Researcher: The target is phytosulfokine receptor 1-like isoform X1 from Camellia sinensis: MSINLPFLEIFDIFDNSLESSVPVGICINSTRIRIIDFAVNHFFGRIPYGFGNCSSLEHLWVGHNFLTGDIPDDIFWLPRLNQFGLRDNRFSGELSSGIGLDVMPPPRP

The starting design is a 77-residue minibinder: MSKVEKELKELLKFIEELEKEGASELALILSIMIQANIAASEAGTPARVVYRGKTMTPFETAVEVYKEILEEEKKKQ

Predicted structure:
């Protein structure tokens, strides 16, 4: 049984005190997803490779969590990504150069 | 038992089956949808999913995805 969420467009669980690893599988065959907001939760671990599969992604918010490690490079190749919020985590590396990035969590819309 | 309680039980059982089959990423995503809905109810911070052009709760989305997977499996007999 393979994961396939082709009709997911927005996934916004901002500020819900969730404890989880980052579910990069949300991006498998997800051709429509534009907004992923995990900000202000208790997500832990590294950001895995795989967000590059979310080819339509415009906003990725992961700020104010407990994420560690480096930012995987496939995120920086996303052609439509214009908001990438990662502030206030436990990342070890510097951001790679690439498209325009927001290093602070954005206000909610 | 209410419809919501019945759907929740079915969904939790399905997640257990996914874990046994090694489909851990789908199990994780469905788990997060359930947990986010519970947390949003308790904290009052709305969680929002747009799926098939409709705004839904995370729980509603998890149920919809579950039903779609079941329909897909029937076709593969």
């Amino acid at each position: 049984m393979s994961i396939n969420l082709p009709f997911l467009e927005i996934f916004d669980i901002f500020d819900n005190s969730l404890e989880s690893s980052v579910p990069v599988g949300i991006c498998i065959n997800s051709t429509r997803i534009r907004i992923i907001d995990f900000a202000v939760n208790h997500f832990f671990g590294r950001i895995p490779y795989g967000f590059g599969n979310c080819s339509s992604l415009e906003h990725l918010w992961v700020g104010h969590n407990f994420l560690t490690g480096d930012i995987p490079d496939d995120i920086f190749w996303l052609p439509r990504l214009n908001q990438f919020g990662l502030r206030d985590n436990r990342f070890s590396g510097e951001l790679s150069s690439g498209i325009g990035l927001d290093v602070m969590p954005p206000p909610r819309p | 038992m209410s419809k919501v309680e019945k759907e929740l039980k079915e969904l939790l059982k399905f997640i257990e089956e996914l874990e046994k089959e090694g489909a851990s990423e789908l199990a994780l995503i469905l788990s997060i949808m359930i947990q986010a809905n519970i947390a949003a109810s308790e904290a009052g911070t709305p969680a929002r999913v747009v799926y098939r052009g409709k705004t839904m709760t995370p729980f509603e989305t998890a149920v919809e995805v579950y039903k779609e997977i079941l329909e897909e499996e029937k076709k593969k007999q």

Where do they meet?

Modeller: The binder's second helix lies across target F11, I13 and P23, reaching the loop around N16. Its strand and the following loop pair with the target backbone between F7 and D12, while its other helices meet target M1 and L5. All structures and binding effects here are computed, not measured.

Researcher: Is binding better after the binder mutations M33Y and E73M?

Modeller: No, it is predicted to be far worse. Binder M33 originally rests against target F11, and binder E73 grazes target M1. Tyrosine may be too bulky there, but the variant has no reliable pose to confirm that.

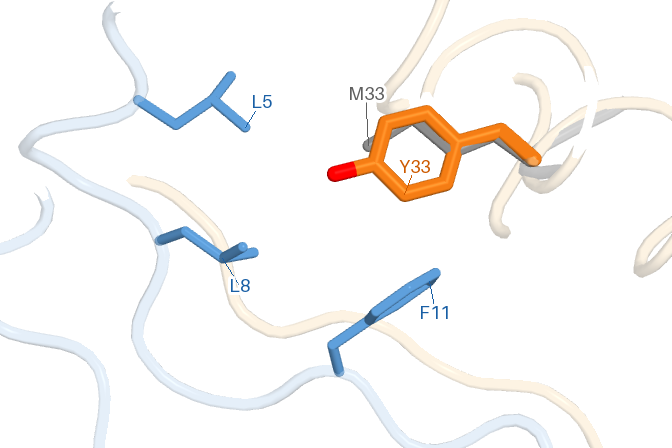
M33Y near target L5, L8 and F11, with the old side chain gray, the new one orange and target residues blue. Only one of the repeated predictions is pictured each time, with dashes for its possible hydrogen bonds; a bond that most other predictions lack is treated as absent in the text.

Researcher: Would you expect E25D with V65T to destabilise the complex?

Modeller: Yes, it is likely destabilised. The shorter aspartate loses a hydrogen bond to the backbone of target G25. Threonine still touches target L5, though its hydroxyl may suit that leucine poorly.

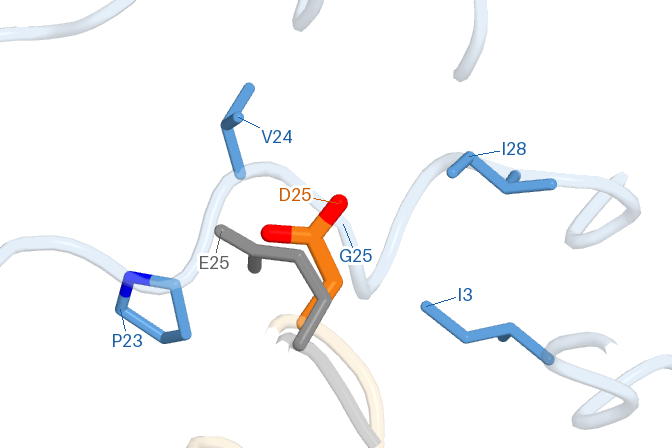
E25D near target I3, G25 and I28.

Researcher: What is your best estimate for T45D, R48F and V49Y?

Modeller: They weaken binding greatly, by this estimate. The original residues touch target F14 and D15, I10, and F11, respectively. The variant cannot be placed confidently, leaving the cause unclear.

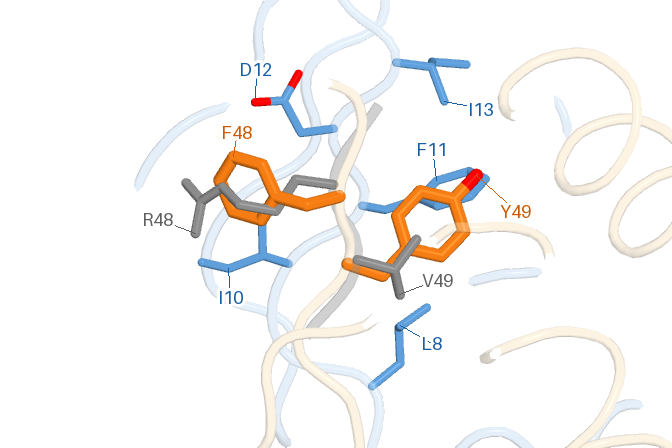
V49Y and R48F near target I10, F11 and D12.

Researcher: Does the A43K and P46T variant retain less affinity than the starting design?

Modeller: No, it is predicted to hold more, and becomes the incumbent. Neither old residue has a steady target contact. The lysine forms a salt bridge with target D15, hydrogen bonds to its backbone and to S17, and rests against N16. Binder T45 and the T46 backbone also gain hydrogen bonds to target N16. Supplying partners for this polar loop probably helps, though neither mutation is isolated.

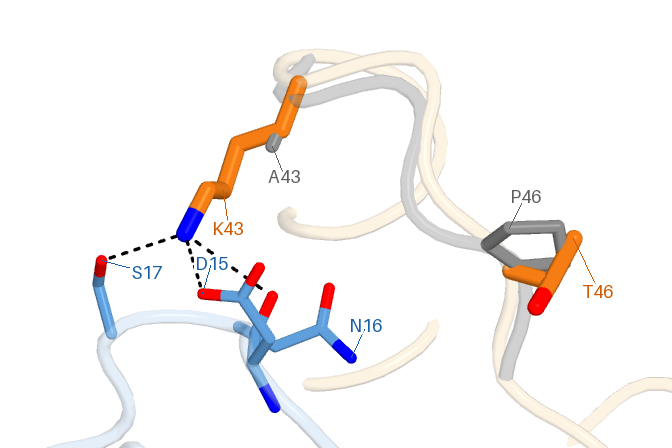
A43K and P46T near target D15, N16 and S17.

Researcher: Is binding better after adding L18F and Y51L?

Modeller: No, it is modelled as worse. Phenylalanine loses the old leucine's contact with target M1. Binder L51 still meets target F7 and L8, but may cover them less well than an aromatic ring.

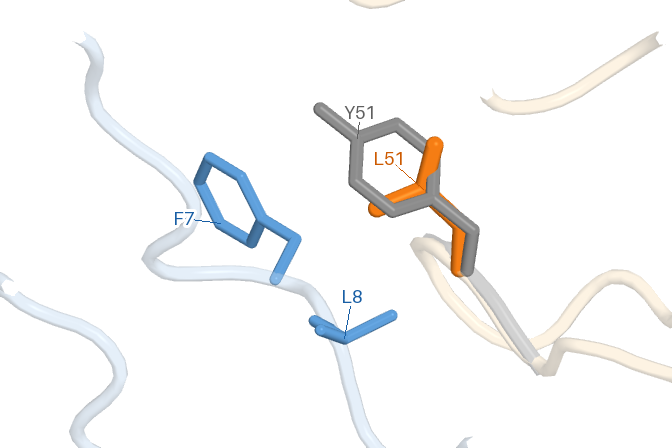
Y51L near target F7 and L8.

Researcher: Would A23I with E25P destabilise the complex?

Modeller: No, predicted stability stays about the same. Binder position 23 grazes target M1 either way. Proline gives up the hydrogen bond to target G25, suggesting that bond is dispensable.

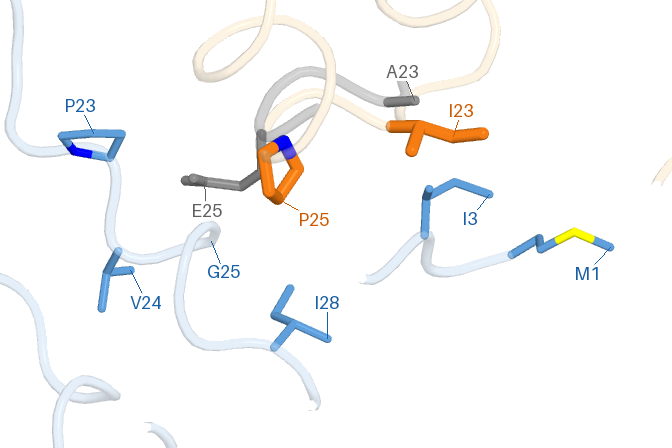
E25P and A23I near target M1, G25 and I28.

Researcher: Do A40S and Y51H strengthen, weaken or preserve binding?

Modeller: They weaken it sharply, by this estimate. In the incumbent, the A40 backbone bonds to target N16, and binder Y51 lies against target F7 and L8. Histidine may suit that hydrophobic pair poorly, but no dependable pose emerges.

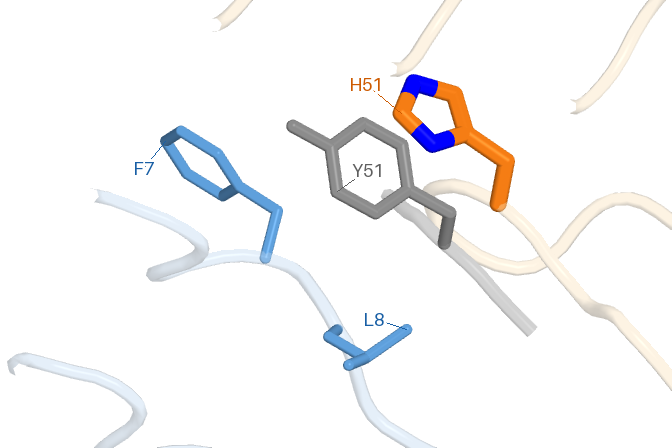
Y51H, laid onto the earlier design's pose, near target F7 and L8.

Researcher: Does the V49I and G53L variant retain less affinity than the incumbent?

Modeller: Yes, far less is predicted. The valine touches target F11, and the glycine backbone bonds to target E9. Leucine might strain a turn that needs glycine's flexibility, although the new contacts are too uncertain to tell.

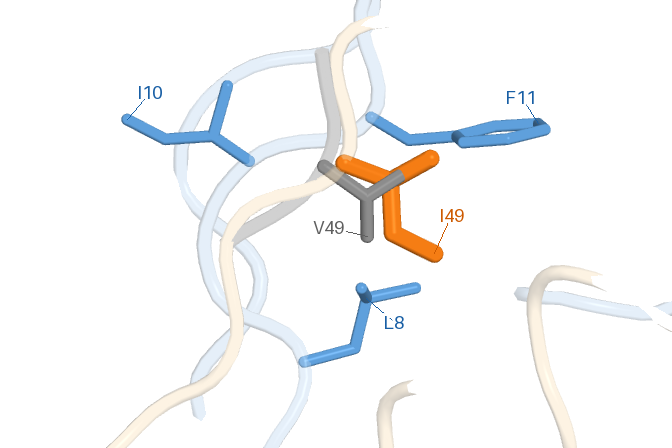
V49I near target L8, I10 and F11.

Researcher: Is binding better after F14E, L26F and L28M?

Modeller: No, it is computed to be worse. Binder positions 14 and 26 both lose target M1, while the new phenylalanine keeps target I3 and the methionine keeps target P23. Reduced hydrophobic cover of the target's N-terminus may contribute.

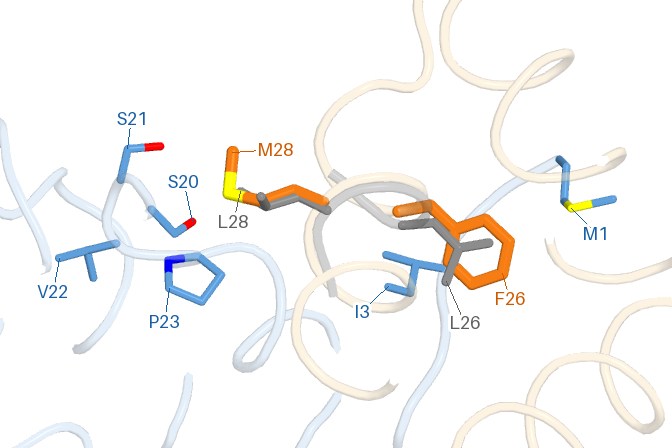
L28M and L26F near target M1, I3 and P23.

Researcher: Would you expect L18V, L26Q and V50I to destabilise the complex?

Modeller: No, stability likely stays similar. Valine keeps target M1 and adds I3, while glutamine trades target M1 for I28. Isoleucine, branched like the valine it replaces, preserves backbone pairing with target E9 and I10. The incumbent stays.

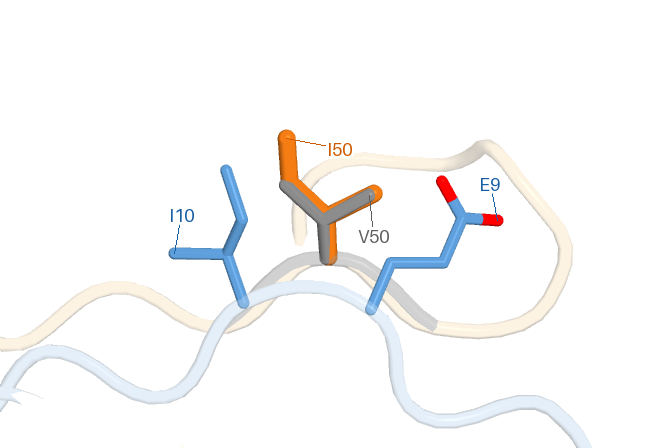
V50I near target E9 and I10.

Researcher: What is your estimate for V50H, V65A and I69L?

Modeller: They weaken predicted binding. Histidine keeps the strand pairing but stops packing against target E9. Alanine hardly reaches target L5, and leucine shifts from target M1 to I3. Looser packing is a plausible cause.

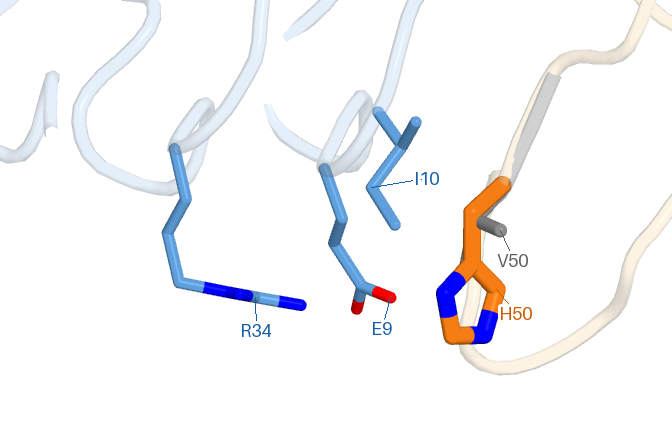
V50H near target E9, I10 and R34.

Researcher: Does the L26K, I32M and A47L variant retain less affinity?

Modeller: Yes, much less, as modelled. Lysine loses target M1 and brings a charge beside I3, while leucine keeps target I13. Methionine leaves target S20 but adds I13, F38 and F43, so touching more residues need not mean fitting better.

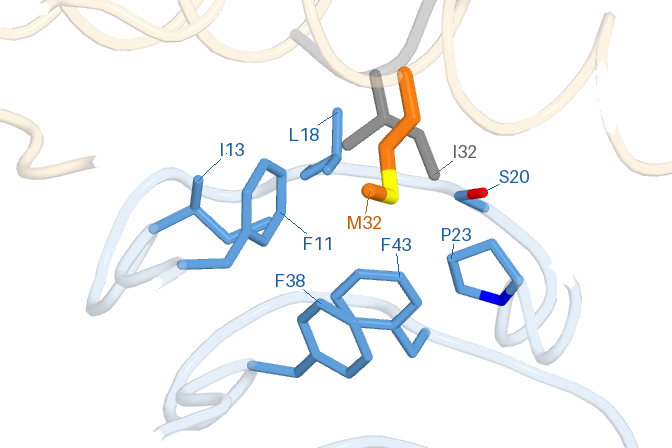
I32M near target F11, I13, P23, F38 and F43.

Researcher: Is binding better after A40N and R52F?

Modeller: No, the prediction is worse. Both positions keep their backbone hydrogen bonds, to target N16 and F7 respectively. However, binder T46 loses its bond to target N16, perhaps because the larger asparagine disturbs that junction.

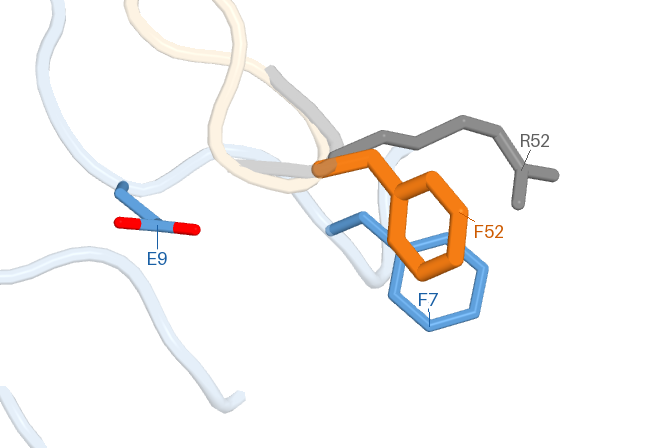
R52F near target F7 and E9.

Researcher: Would A23M, L28H and I29V destabilise the complex?

Modeller: No, it is likely stabilised, and this variant becomes the incumbent. Methionine settles against target M1 and I3, where alanine only grazes M1. Histidine keeps leucine's contact with target P23 and adds hydrogen bonds to S20 and the S21 backbone. The smaller valine retains target G25 and I26 but gives up I3 and L5. The gains plausibly outweigh that loss, though no single mutation can take the credit.

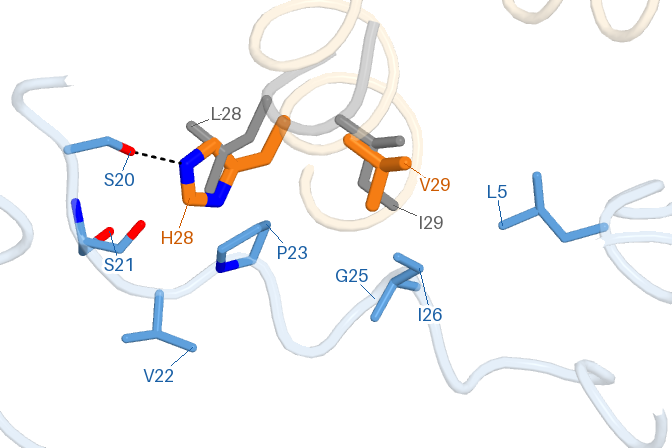
I29V and L28H near target S20, S21, P23, G25 and I26.

Researcher: Do H28L, V49F and R52V strengthen, weaken or preserve binding?

Modeller: They weaken it greatly, by this estimate. Restoring leucine removes the hydrogen bonds to target S20 and S21, probably part of the cost. Phenylalanine touches target I13 as well as F11 and might crowd the strand, while valine keeps the backbone bond to target F7.

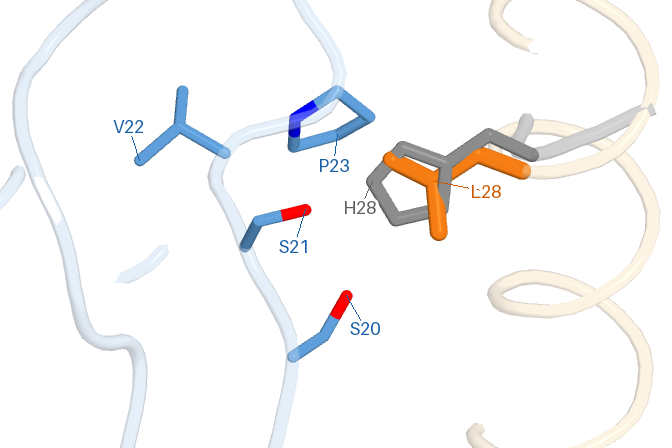
H28L near target S20, S21 and P23.

Researcher: Does the E21K and Q35E variant retain less affinity than the incumbent?

Modeller: No, expected affinity is about the same. Binder position 21 has no steady target contact either way, and position 35 only brushes target L18 and E19, which may explain why both tolerate a change of charge.

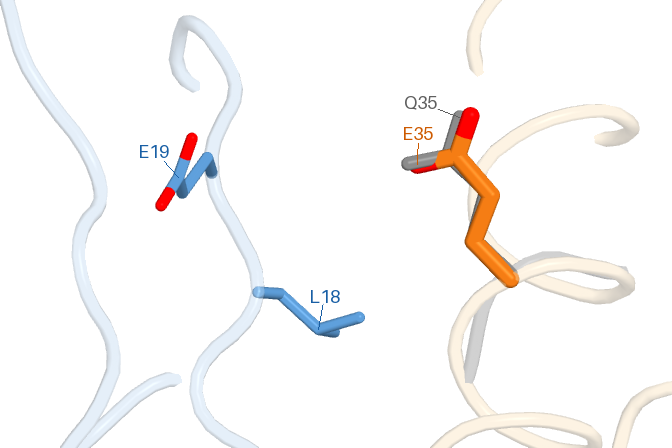
Q35E near target L18 and E19.

Researcher: Is binding better after K13E and V49A?

Modeller: Not better; the prediction is essentially unchanged. Binder position 13 stays off the interface. Alanine loses most of valine's contact with target F11, but binder P58 now meets that ring and may compensate.

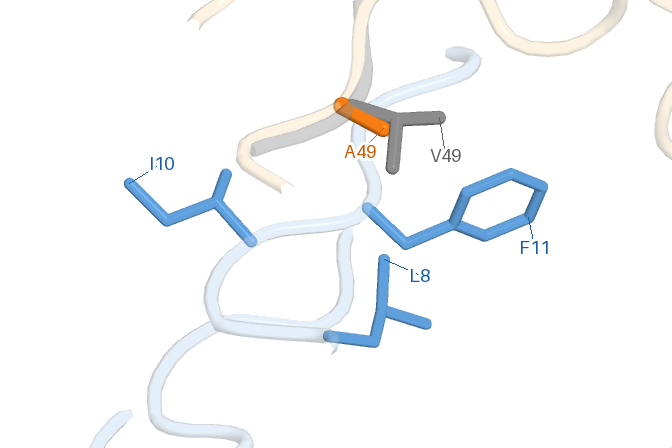
V49A near target L8, I10 and F11.

Researcher: Would you expect F14I, Y51R and T61F to destabilise the complex?

Modeller: Yes, severe destabilisation is predicted. Isoleucine loses a faint contact with target M1. Arginine bonds to the backbone of target P6 but abandons L8, and the new phenylalanine reaches target L5 and L8. Binder I32 also loses target F11, suggesting that the added charge and bulk disrupt hydrophobic packing.

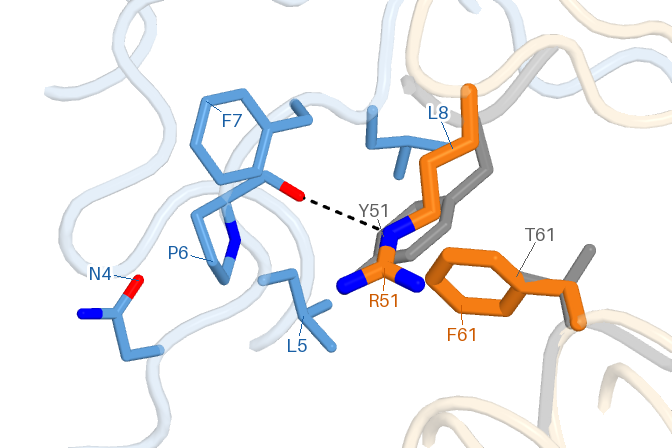
Y51R and T61F near target L5, P6, F7 and L8.

Researcher: What is your best estimate for M23H, K43A and V50P?

Modeller: Predicted binding is far weaker. Histidine keeps target M1 and I3, but alanine loses all of lysine's contacts with target D15, N16 and S17. Proline, lacking a backbone NH, breaks the pairing with target E9 and I10, and binder G53 loses its bond to target E9. Both regions probably contribute.

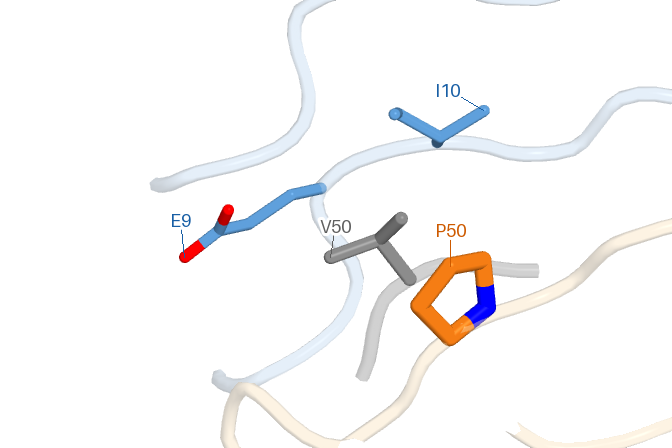
V50P near target E9 and I10.

Researcher: Which design comes out best overall?

Modeller: The one carrying A23M, L28H, I29V, A43K and P46T has a confidently modelled interface and better predicted binding than the start: MSKVEKELKELLKFIEELEKEGMSELAHVLSIMIQANIAASEKGTTARVVYRGKTMTPFETAVEVYKEILEEEKKKQ

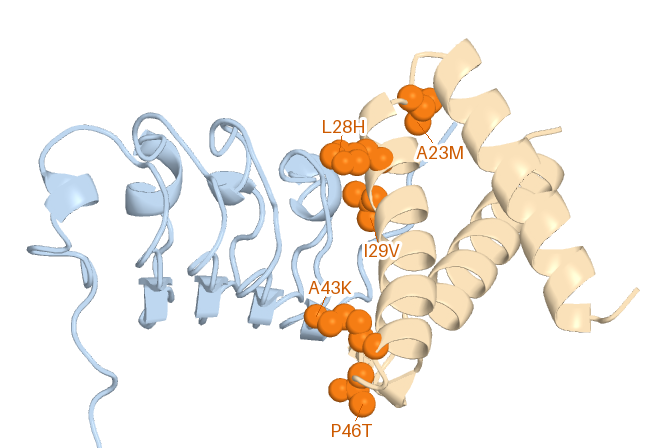
The final complex, with the target pale blue, the binder pale orange and side chains that differ from the start as orange spheres.

Researcher: What does this target want from a binder?

Modeller: The predictions favour a hydrophobic centre with polar partners at its edges, although grouped mutations make individual preferences tentative. Binder I32 and M33 cover target F11, the aromatic binder Y51 covers target F7 and L8, and nonpolar binder M23 and V65 meet the target's N-terminal stretch. At the edges, they favour histidine at binder position 28 for target S20 and S21, and lysine at binder position 43, with threonines at 45 and 46, for target D15 to S17. Valine or isoleucine at binder position 50 supports strand pairing.

They argue against proline at binder position 50, larger side chains at 40 or 49, replacing binder Y51, and stripping away the polar contacts at either edge.